Designing a nanobody against a PTS lactose/cellobiose transporter subunit IIA

A methionine on one of the target's helices offers its long, flexible side chain to several binder residues at once. The target is subunit IIA of the PTS lactose/cellobiose transporter from Bombilactobacillus bombi, possibly a single domain of it, and the binder is a nanobody. All structures here are models, and each verdict comes from a computed assessment of the interface, with no affinity measured. Numbering is sequential along each chain, without an antibody scheme.

Target sequence: MNDKLVSIAMNIILHAGDARKLISEAGDNIANLQLNKAEKKLQSAHESILLAHKAQTNLLQKEANGENIPYSILFNHAQDTLMATTTEFNCTKQLIKLVKTFIKNKQEEDIK

Starting nanobody: EVQLVESGGGLVQAGGSLRLSCVASGIEFNLDLNAWYRQPPGNERDWVATIFRGILFLADSVKGRFTVSRDNAKNTLYLQMNSLEPEDTATYYCWDFRESIWGQGTLVTVSS

Modelled complex:
Amino acid sequence: MNDKLVSIAMNIILHAGDARKLISEAGDNIANLQLNKAEKKLQSAHESILLAHKAQTNLLQKEANGENIPYSILFNHAQDTLMATTTEFNCTKQLIKLVKTFIKNKQEEDIK
Amino acid sequence: EVQLVESGGGLVQAGGSLRLSCVASGIEFNLDLNAWYRQPPGNERDWVATIFRGILFLADSVKGRFTVSRDNAKNTLYLQMNSLEPEDTATYYCWDFRESIWGQGTLVTVSS
Repeated sequence: MNDKLVSIAMNIILHAGDARKLISEAGDNIANLQLNKAEKKLQSAHESILLAHKAQTNLLQKEANGENIPYSILFNHAQDTLMATTTEFNCTKQLIKLVKTFIKNKQEEDIK
Repeated sequence: EVQLVESGGGLVQAGGSLRLSCVASGIEFNLDLNAWYRQPPGNERDWVATIFRGILFLADSVKGRFTVSRDNAKNTLYLQMNSLEPEDTATYYCWDFRESIWGQGTLVTVSS
């Protein structure tokens, strides 16, 4: 296996892993109704996701140019990790939106 | 509470051998993915080796000289370094995929 391909896969895995940790912490913040902290954690997680995407761009360009990119189980795992992390990110963003709606509706009822 | 602690570093002459240990606490190493990185003085952290579900990936610069093994009973990951060269001088770090955490590092100095 190409040493460069393994290094790219490890970069994707590291950045995706960092994002997953931040997303998990954002989830904890949401559970404690600390929505501003959760949003800051998700902003940092998004930056890590972007770094993971940049780590694969060169290989995508080479494949599009017709170069033969060998199969790598580790690189496949890296791509799976990134997609799972992106899904967790998006779900957590939706959770914040839902909780904000509940808080707003409860505050409006209390005014009555 | 979850922690990785590297040990076994030190001063060794070129051509010598060292075995580094990474002991996990607060988690059990699983068979998924673990890695070794190194940071040479004044440089960025470089990938050295990955063990993924029992399969070993090595950087070209250490291939044939380094190997990775695991002792599940001691919850320990090992990096066996043989035929050491001055260019191997670095702080060596252990990394765990599940928790996305690094150890504190252990310094290896290879003298000529």

That methionine is the target's Met10, and the starting binder surrounds it with Leu33, Tyr37, Trp47, Thr50 and Trp95. The binder's Tyr37, Trp95 and Trp102 also cover the target's Leu14. In CDR2, Phe52 lies against the target's Leu74 and His77, and Phe57 against Val6 and Leu74. In CDR3, Phe97 meets the target's Ile13, His77 and Thr81, while Ser100 hydrogen bonds to Asp18 and the backbone of Gly17. Every substitution is made in the binder, on the best design so far.

The first design changes alanine 59 to phenylalanine in CDR2, and predicted binding is about the same. Alanine only grazes the target's Asp3, and the ring adds no more than a light touch on Ser7. Elsewhere, the binder's Tyr37 loses the target's Leu14, and Trp95 loses Met10. The extra bulk apparently finds little to cover, and alanine stays.

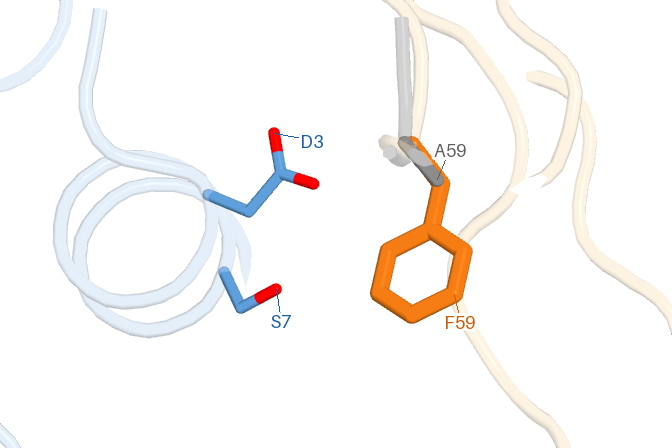
Alanine 59 to phenylalanine, with the old side chain in gray, the new one in orange and the target's Asp3 and Ser7 in blue. Only one of the repeated predictions is pictured each time, with dashes for its possible hydrogen bonds; the text follows the consensus of the predictions, so the two can differ.

With phenylalanine 57 to tyrosine, also in CDR2, predicted binding is stronger. Both rings rest on the target's Val6 and Leu74, and the binder's Phe52 now reaches Ile73 as well. The added hydroxyl has no evident partner, so any benefit may come from a small shift in how the loop sits. This becomes the best design so far.

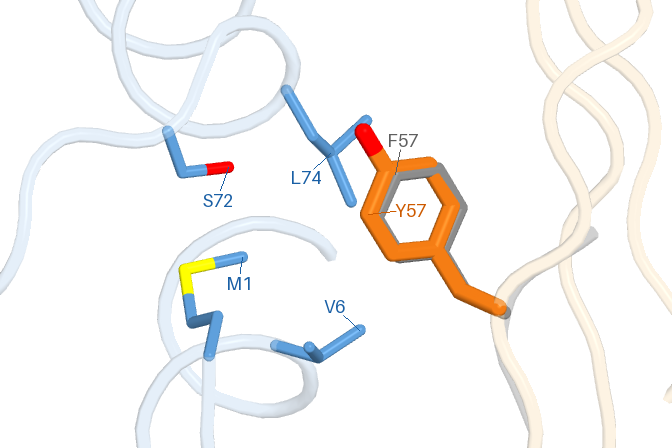
Phenylalanine 57 to tyrosine, shown with the target's Met1, Val6, Ser72 and Leu74.

Changing leucine 33 to glycine in CDR1 is predicted to be harmful. Leucine lies against the target's Met10, whereas glycine makes no lasting contact. The binder's Phe97 picks up Met10 and Leu74 but lets go of Thr81, which suggests that it leans into the gap without making up for the missing side chain. Leucine is retained.

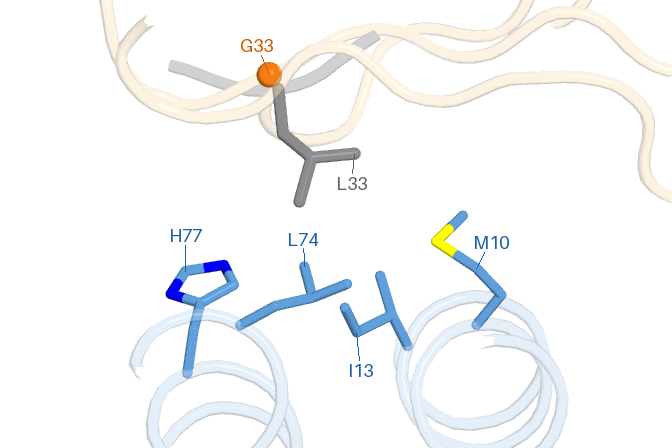
Leucine 33 to glycine, shown with the target's Met10, Ile13, Leu74 and His77.

The design with isoleucine 55 to glutamate in CDR2 outperforms the best design so far in silico. Neither residue holds a steady contact with the target, so the contacts do not explain the gain. A charged side chain may simply suit an exposed position better than a hydrophobic one. Glu55 is carried forward alongside Tyr57.

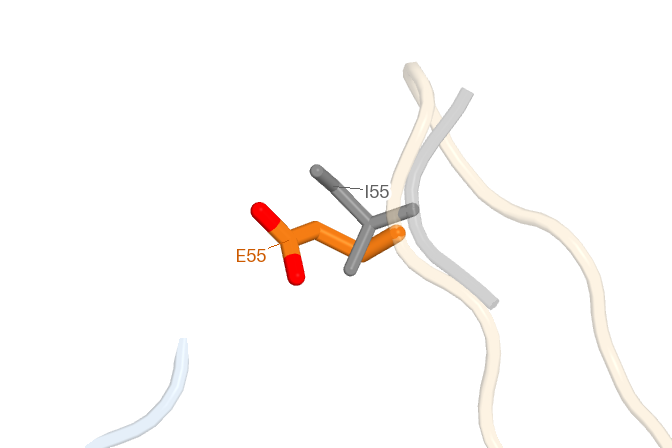
Isoleucine 55 to glutamate, with no target residue near enough to be drawn.

Returning tyrosine 57 to phenylalanine leaves predicted binding essentially unchanged. Either ring covers the target's Val6 and Leu74. With Glu55 present the hydroxyl seems dispensable, so the earlier gain is weak grounds for a general preference for tyrosine. The best design so far keeps Tyr57.

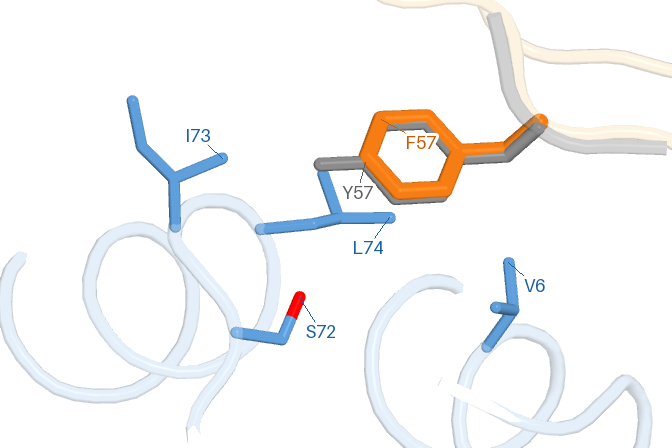
Tyrosine 57 to phenylalanine, shown with the target's Val6, Ser72, Ile73 and Leu74.

Arginine 98 to lysine, in CDR3, is predicted to be harmless. Each side chain only brushes the target's Arg20. The substitution preserves a positive charge at the margin of the interface, which probably explains why it matters so little. It is not adopted.

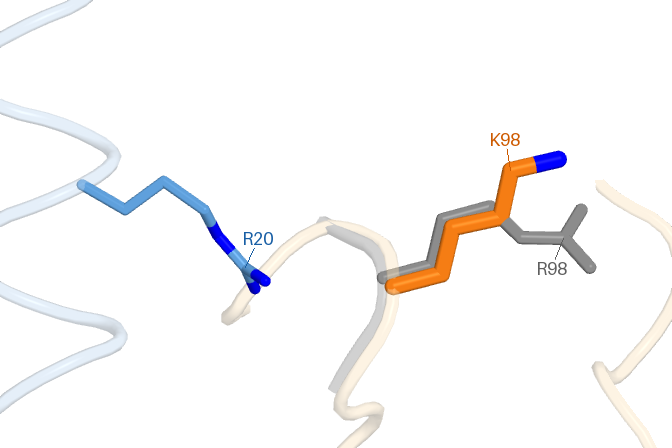
Arginine 98 to lysine, shown with the target's Arg20.

The next design combines phenylalanine 52 to tryptophan, tyrosine 57 to threonine, leucine 58 to proline and arginine 98 to serine. Predicted binding is far weaker. Trp52 keeps the contacts with the target's Ile73, Leu74 and His77, but Thr57 holds only Val6 and gives up Leu74. Pro58 grazes Asp3 as leucine does, and Ser98 loses a faint contact with Arg20. The binder's Tyr37 also leaves Leu14, and Ser100 loses the hydrogen bond it makes to the target's Arg20 in the best design so far. The short residue at 57 and proline's constraint on the backbone are both plausible causes, but their effects cannot be separated. None of these substitutions is kept.

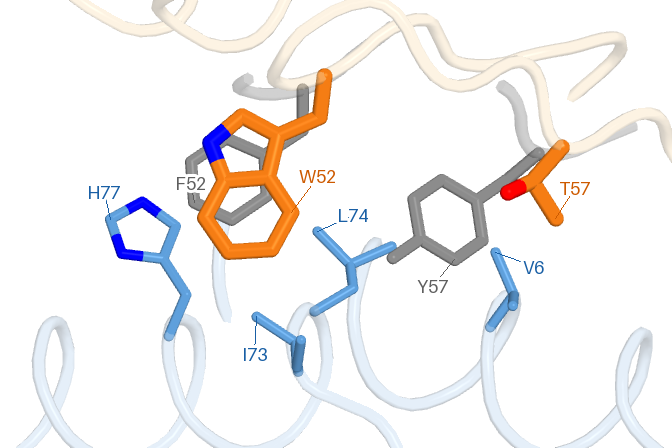
Phenylalanine 52 to tryptophan and tyrosine 57 to threonine, shown with the target's Val6, Ile73, Leu74 and His77.

Alanine 59 to isoleucine makes no clear difference in silico. Isoleucine only skims the target's Asp3, and the binder's Leu33 slips off Met10. As with phenylalanine, a larger hydrophobic side chain seems to gain nothing beside this acidic residue, so alanine remains.

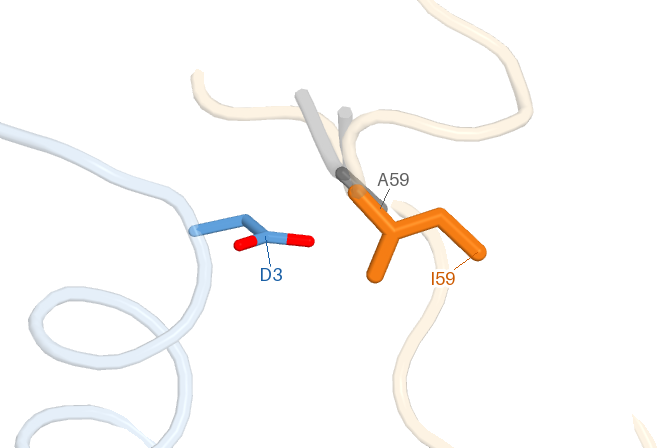
Alanine 59 to isoleucine, shown with the target's Asp3.

Together, tyrosine 57 to serine, leucine 58 to isoleucine, arginine 98 to leucine and glutamate 99 to lysine underperform in silico. Ser57 keeps the target's Val6 but loses Leu74, as threonine does. Binder positions 58, 98 and 99 lose their light contacts with Asp3, Arg20 and Lys21, respectively, and Leu33 trades Met10 for Ile13. A short residue at 57 is again a suspect, although the new positive charge near the target's Lys21 could also contribute. The whole set is dropped.

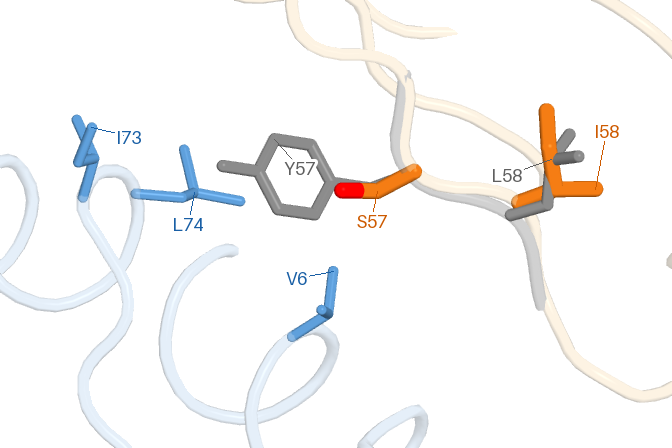
Tyrosine 57 to serine and leucine 58 to isoleucine, shown with the target's Val6, Ile73 and Leu74.

When CDR3 takes phenylalanine 97 to methionine, predicted binding is weaker. Phenylalanine spans the target's Ile13, Arg20, His77 and Thr81, and its backbone hydrogen bonds to Arg20. Methionine retains only Ile13 and His77, and the binder's Ser100 loses its bond to Arg20 too. The likely trouble is that methionine covers less surface and offers no new interaction in return. Phe97 stays in place.

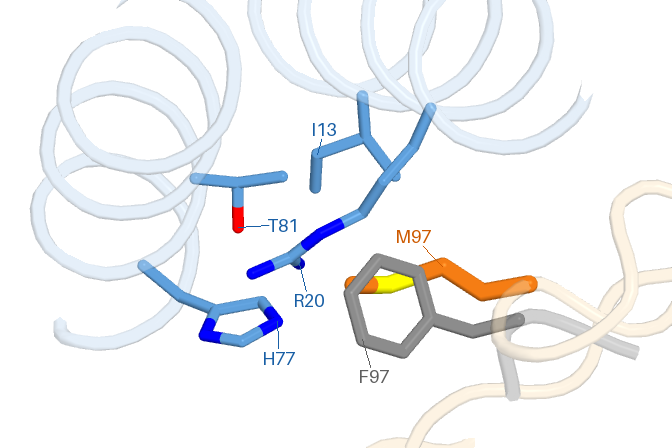
Phenylalanine 97 to methionine, shown with the target's Ile13, Arg20, His77 and Thr81.

Another design joins threonine 50 to tryptophan, tyrosine 57 to isoleucine, tryptophan 95 to isoleucine and serine 100 to aspartate. Predicted binding is far weaker, and the complex has no reliable modelled arrangement from which to read new contacts. Beforehand, the binder's Thr50 touches the target's Met10, Tyr57 covers Val6 and Leu74, Trp95 spans Met10, Ile13 and Leu14, and Ser100 bonds to Gly17 and Arg20. Crowding at 50 and a cavity at 95 could each upset this fit, but no single substitution can be blamed. All are discarded.

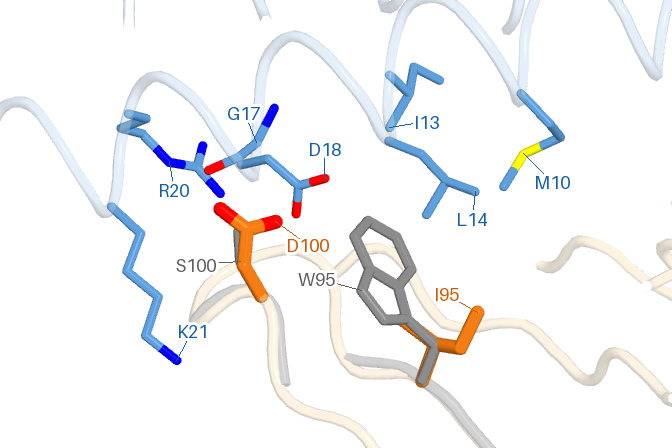
Serine 100 to aspartate and tryptophan 95 to isoleucine, laid onto the earlier design's pose beside the target's Met10, Ile13, Leu14, Gly17 and Arg20.

On its own, tryptophan 95 to tyrosine in CDR3 is predicted to be harmful. Of the target's Met10, Ile13 and Leu14, tyrosine reaches only Leu14. The binder's Leu33 moves from Met10 to Ile13, and Phe97 loses both its packing and its backbone bond with Arg20. Tryptophan's broad double ring appears to cover this hydrophobic stretch of helix in a way the smaller ring cannot, and it is retained.

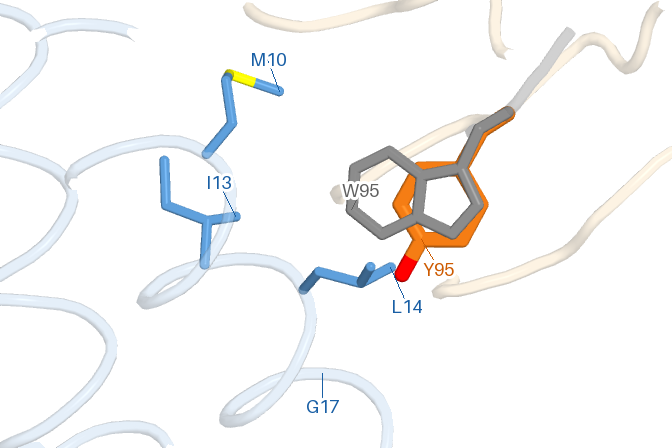
Tryptophan 95 to tyrosine, shown with the target's Met10, Ile13, Leu14 and Gly17.

Tyrosine 57 to methionine performs about as well in silico as the best design so far. Methionine still touches both Val6 and Leu74 on the target, although the binder's Leu33 shifts from Met10 to Ile13 and Ser100 loses its bond to the Gly17 backbone. This suggests that position 57 needs hydrophobic reach more than an aromatic ring. With no gain, tyrosine stays.

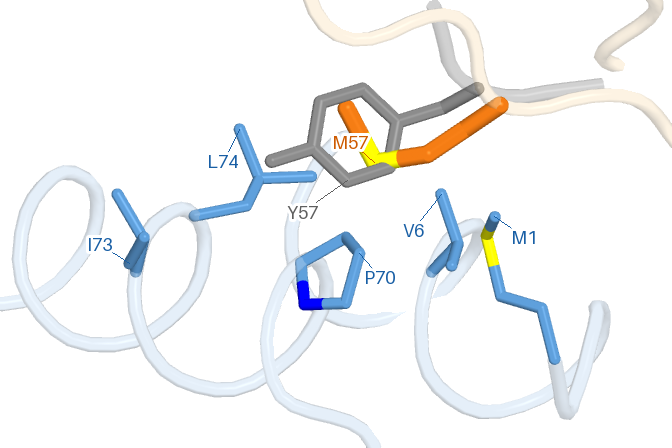
Tyrosine 57 to methionine, shown with the target's Met1, Val6, Pro70, Ile73 and Leu74.

For alanine 35 to asparagine, in CDR1, predicted binding is far weaker. Alanine makes only slight contact with the target's Met10, yet with asparagine the model cannot place the binder with confidence. A larger, polar side chain may be hard to fit among the hydrophobic residues around Met10, or may disturb the binder's own packing. Alanine is kept.

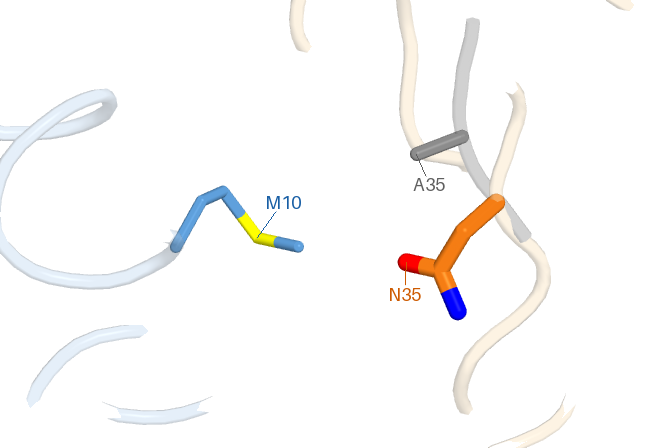
Alanine 35 to asparagine, shown with the target's Met10.

The design carrying phenylalanine 52 to serine underperforms in silico. The ring lies across the target's Ile73, Leu74 and His77, while serine manages only a faint contact with His77. The binder's Ser100 also loses its bond to Arg20. Uncovering this largely hydrophobic patch is the probable cost, and Phe52 remains.

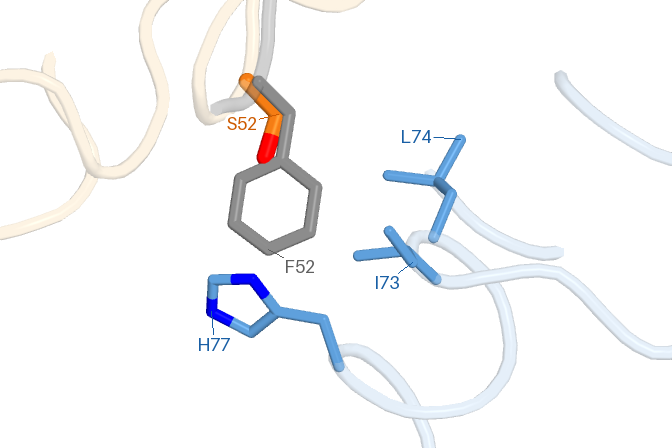
Phenylalanine 52 to serine, shown with the target's Ile73, Leu74 and His77.

Isoleucine 101 to leucine, in CDR3, is predicted to be harmless. Both isomers just brush the target's Lys21, so the branching of this side chain seems to matter little. The best design so far is unchanged.

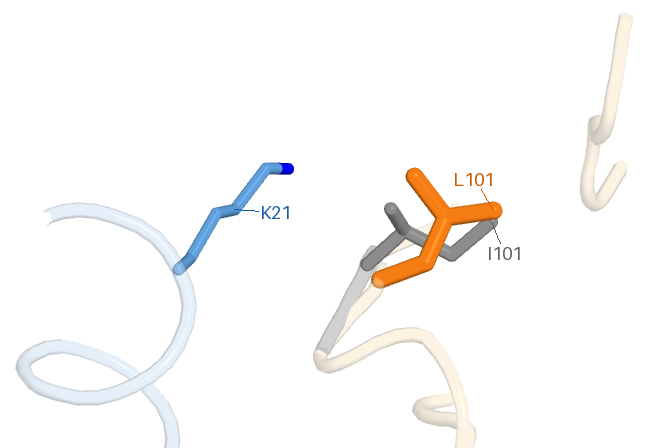
Isoleucine 101 to leucine, shown with the target's Lys21.

The combination of asparagine 30 to lysine, tyrosine 57 to phenylalanine, phenylalanine 97 to glutamate and serine 100 to leucine is predicted to be helpful. Position 30 has no steady target contact either way, and Phe57 keeps Val6 and Leu74. Glu97 gives up the target's Arg20 and Thr81 but still lies against Ile13 and His77, and it adds a hydrogen bond to His77 that Met97 lacks. Leu100 replaces serine's bonds to Gly17 and Arg20 with packing along Gly17, Arg20 and Lys21, plus a backbone hydrogen bond to Lys21.

Glycine leaves room on a helix surface, and arginine and lysine have hydrocarbon stems, so leucine is a reasonable fit here. Since the substitution at 57 is neutral alone, the gain more likely comes from the others, though none of them is isolated. The whole set is carried forward as the best design so far.

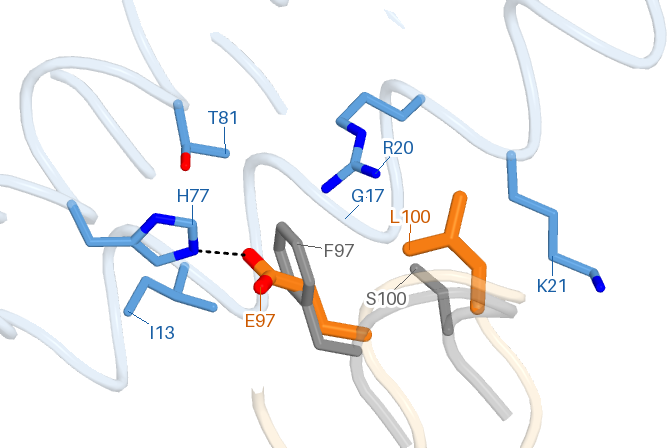
Phenylalanine 97 to glutamate and serine 100 to leucine, shown with the target's Ile13, Gly17, Arg20, Lys21, His77 and Thr81.

With leucine 33 to threonine, phenylalanine 52 to tyrosine, arginine 53 to tyrosine and leucine 100 to valine, predicted binding is weaker. Thr33 loses leucine's contact with the target's Ile13 and only grazes His77. Tyr53 loses arginine's contact with Ile73, and Val100 keeps Gly17 and Lys21 but no longer packs against Arg20. There are gains too: the binder's Tyr52 and Thr50 reach Leu74, and the backbones of Glu97 and Arg98 bond to Arg20. The lost packing may outweigh them, but the cost cannot be assigned to one position. The set is not adopted.

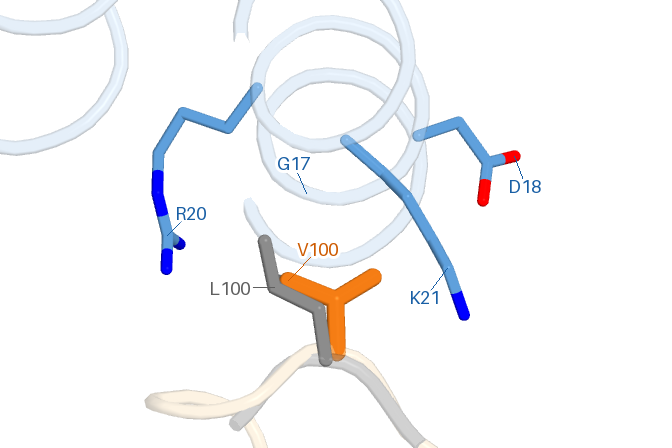
Leucine 100 to valine, shown with the target's Gly17, Asp18, Arg20 and Lys21.

The best design overall differs from the start by asparagine 30 to lysine, isoleucine 55 to glutamate, phenylalanine 97 to glutamate and serine 100 to leucine, with position 57 back at phenylalanine. It far outperforms the starting nanobody in silico, although its modelled interface is only moderately confident. In this model the binder's Glu55 does touch the target, at Ile73.

Final nanobody: EVQLVESGGGLVQAGGSLRLSCVASGIEFKLDLNAWYRQPPGNERDWVATIFRGELFLADSVKGRFTVSRDNAKNTLYLQMNSLEPEDTATYYCWDERELIWGQGTLVTVSS

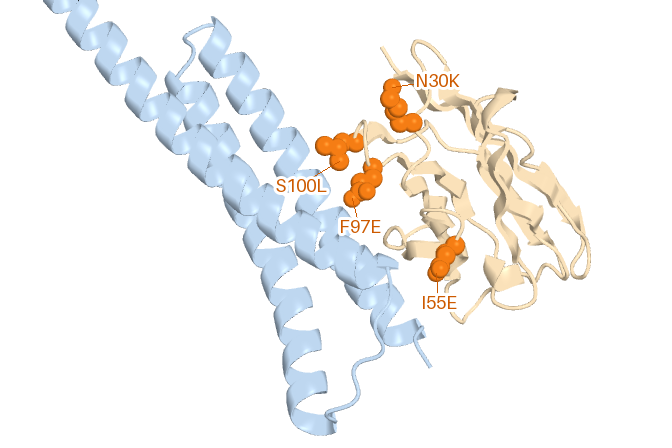
The final complex, with the target in pale blue, the binder in pale orange and the side chains that differ from the start as orange spheres.

The predictions favor a binder that keeps the target's Met10, Ile13 and Leu14 well covered, with tryptophan at 95, leucine at 33 and a small alanine at 35. The binder's Tyr37, Trp47, Thr50 and Trp102 complete that surface, though none is tested alone. The target's Ile73 and His77 appear to suit an aromatic ring at binder position 52, while Val6 and Leu74 suit a long hydrophobic residue at 57, whether phenylalanine, tyrosine or methionine. Glutamate is favored over isoleucine at 55. Glutamate at 97 facing the target's His77 and leucine at 100 over Gly17 are favored as part of a set that includes Lys30.

The substitutions tried alone at 59, 98 and 101 offer no predicted gain. The target's Asp3 forms a salt bridge with the binder's Lys63 but also sits near the like charge of Asp60, a pairing that remains unexplored. The predictions argue against glycine at 33, asparagine at 35, serine at 52, tyrosine at 95 and methionine at 97 and, less certainly, against short polar residues at 57 that leave the target's Leu74 out of reach.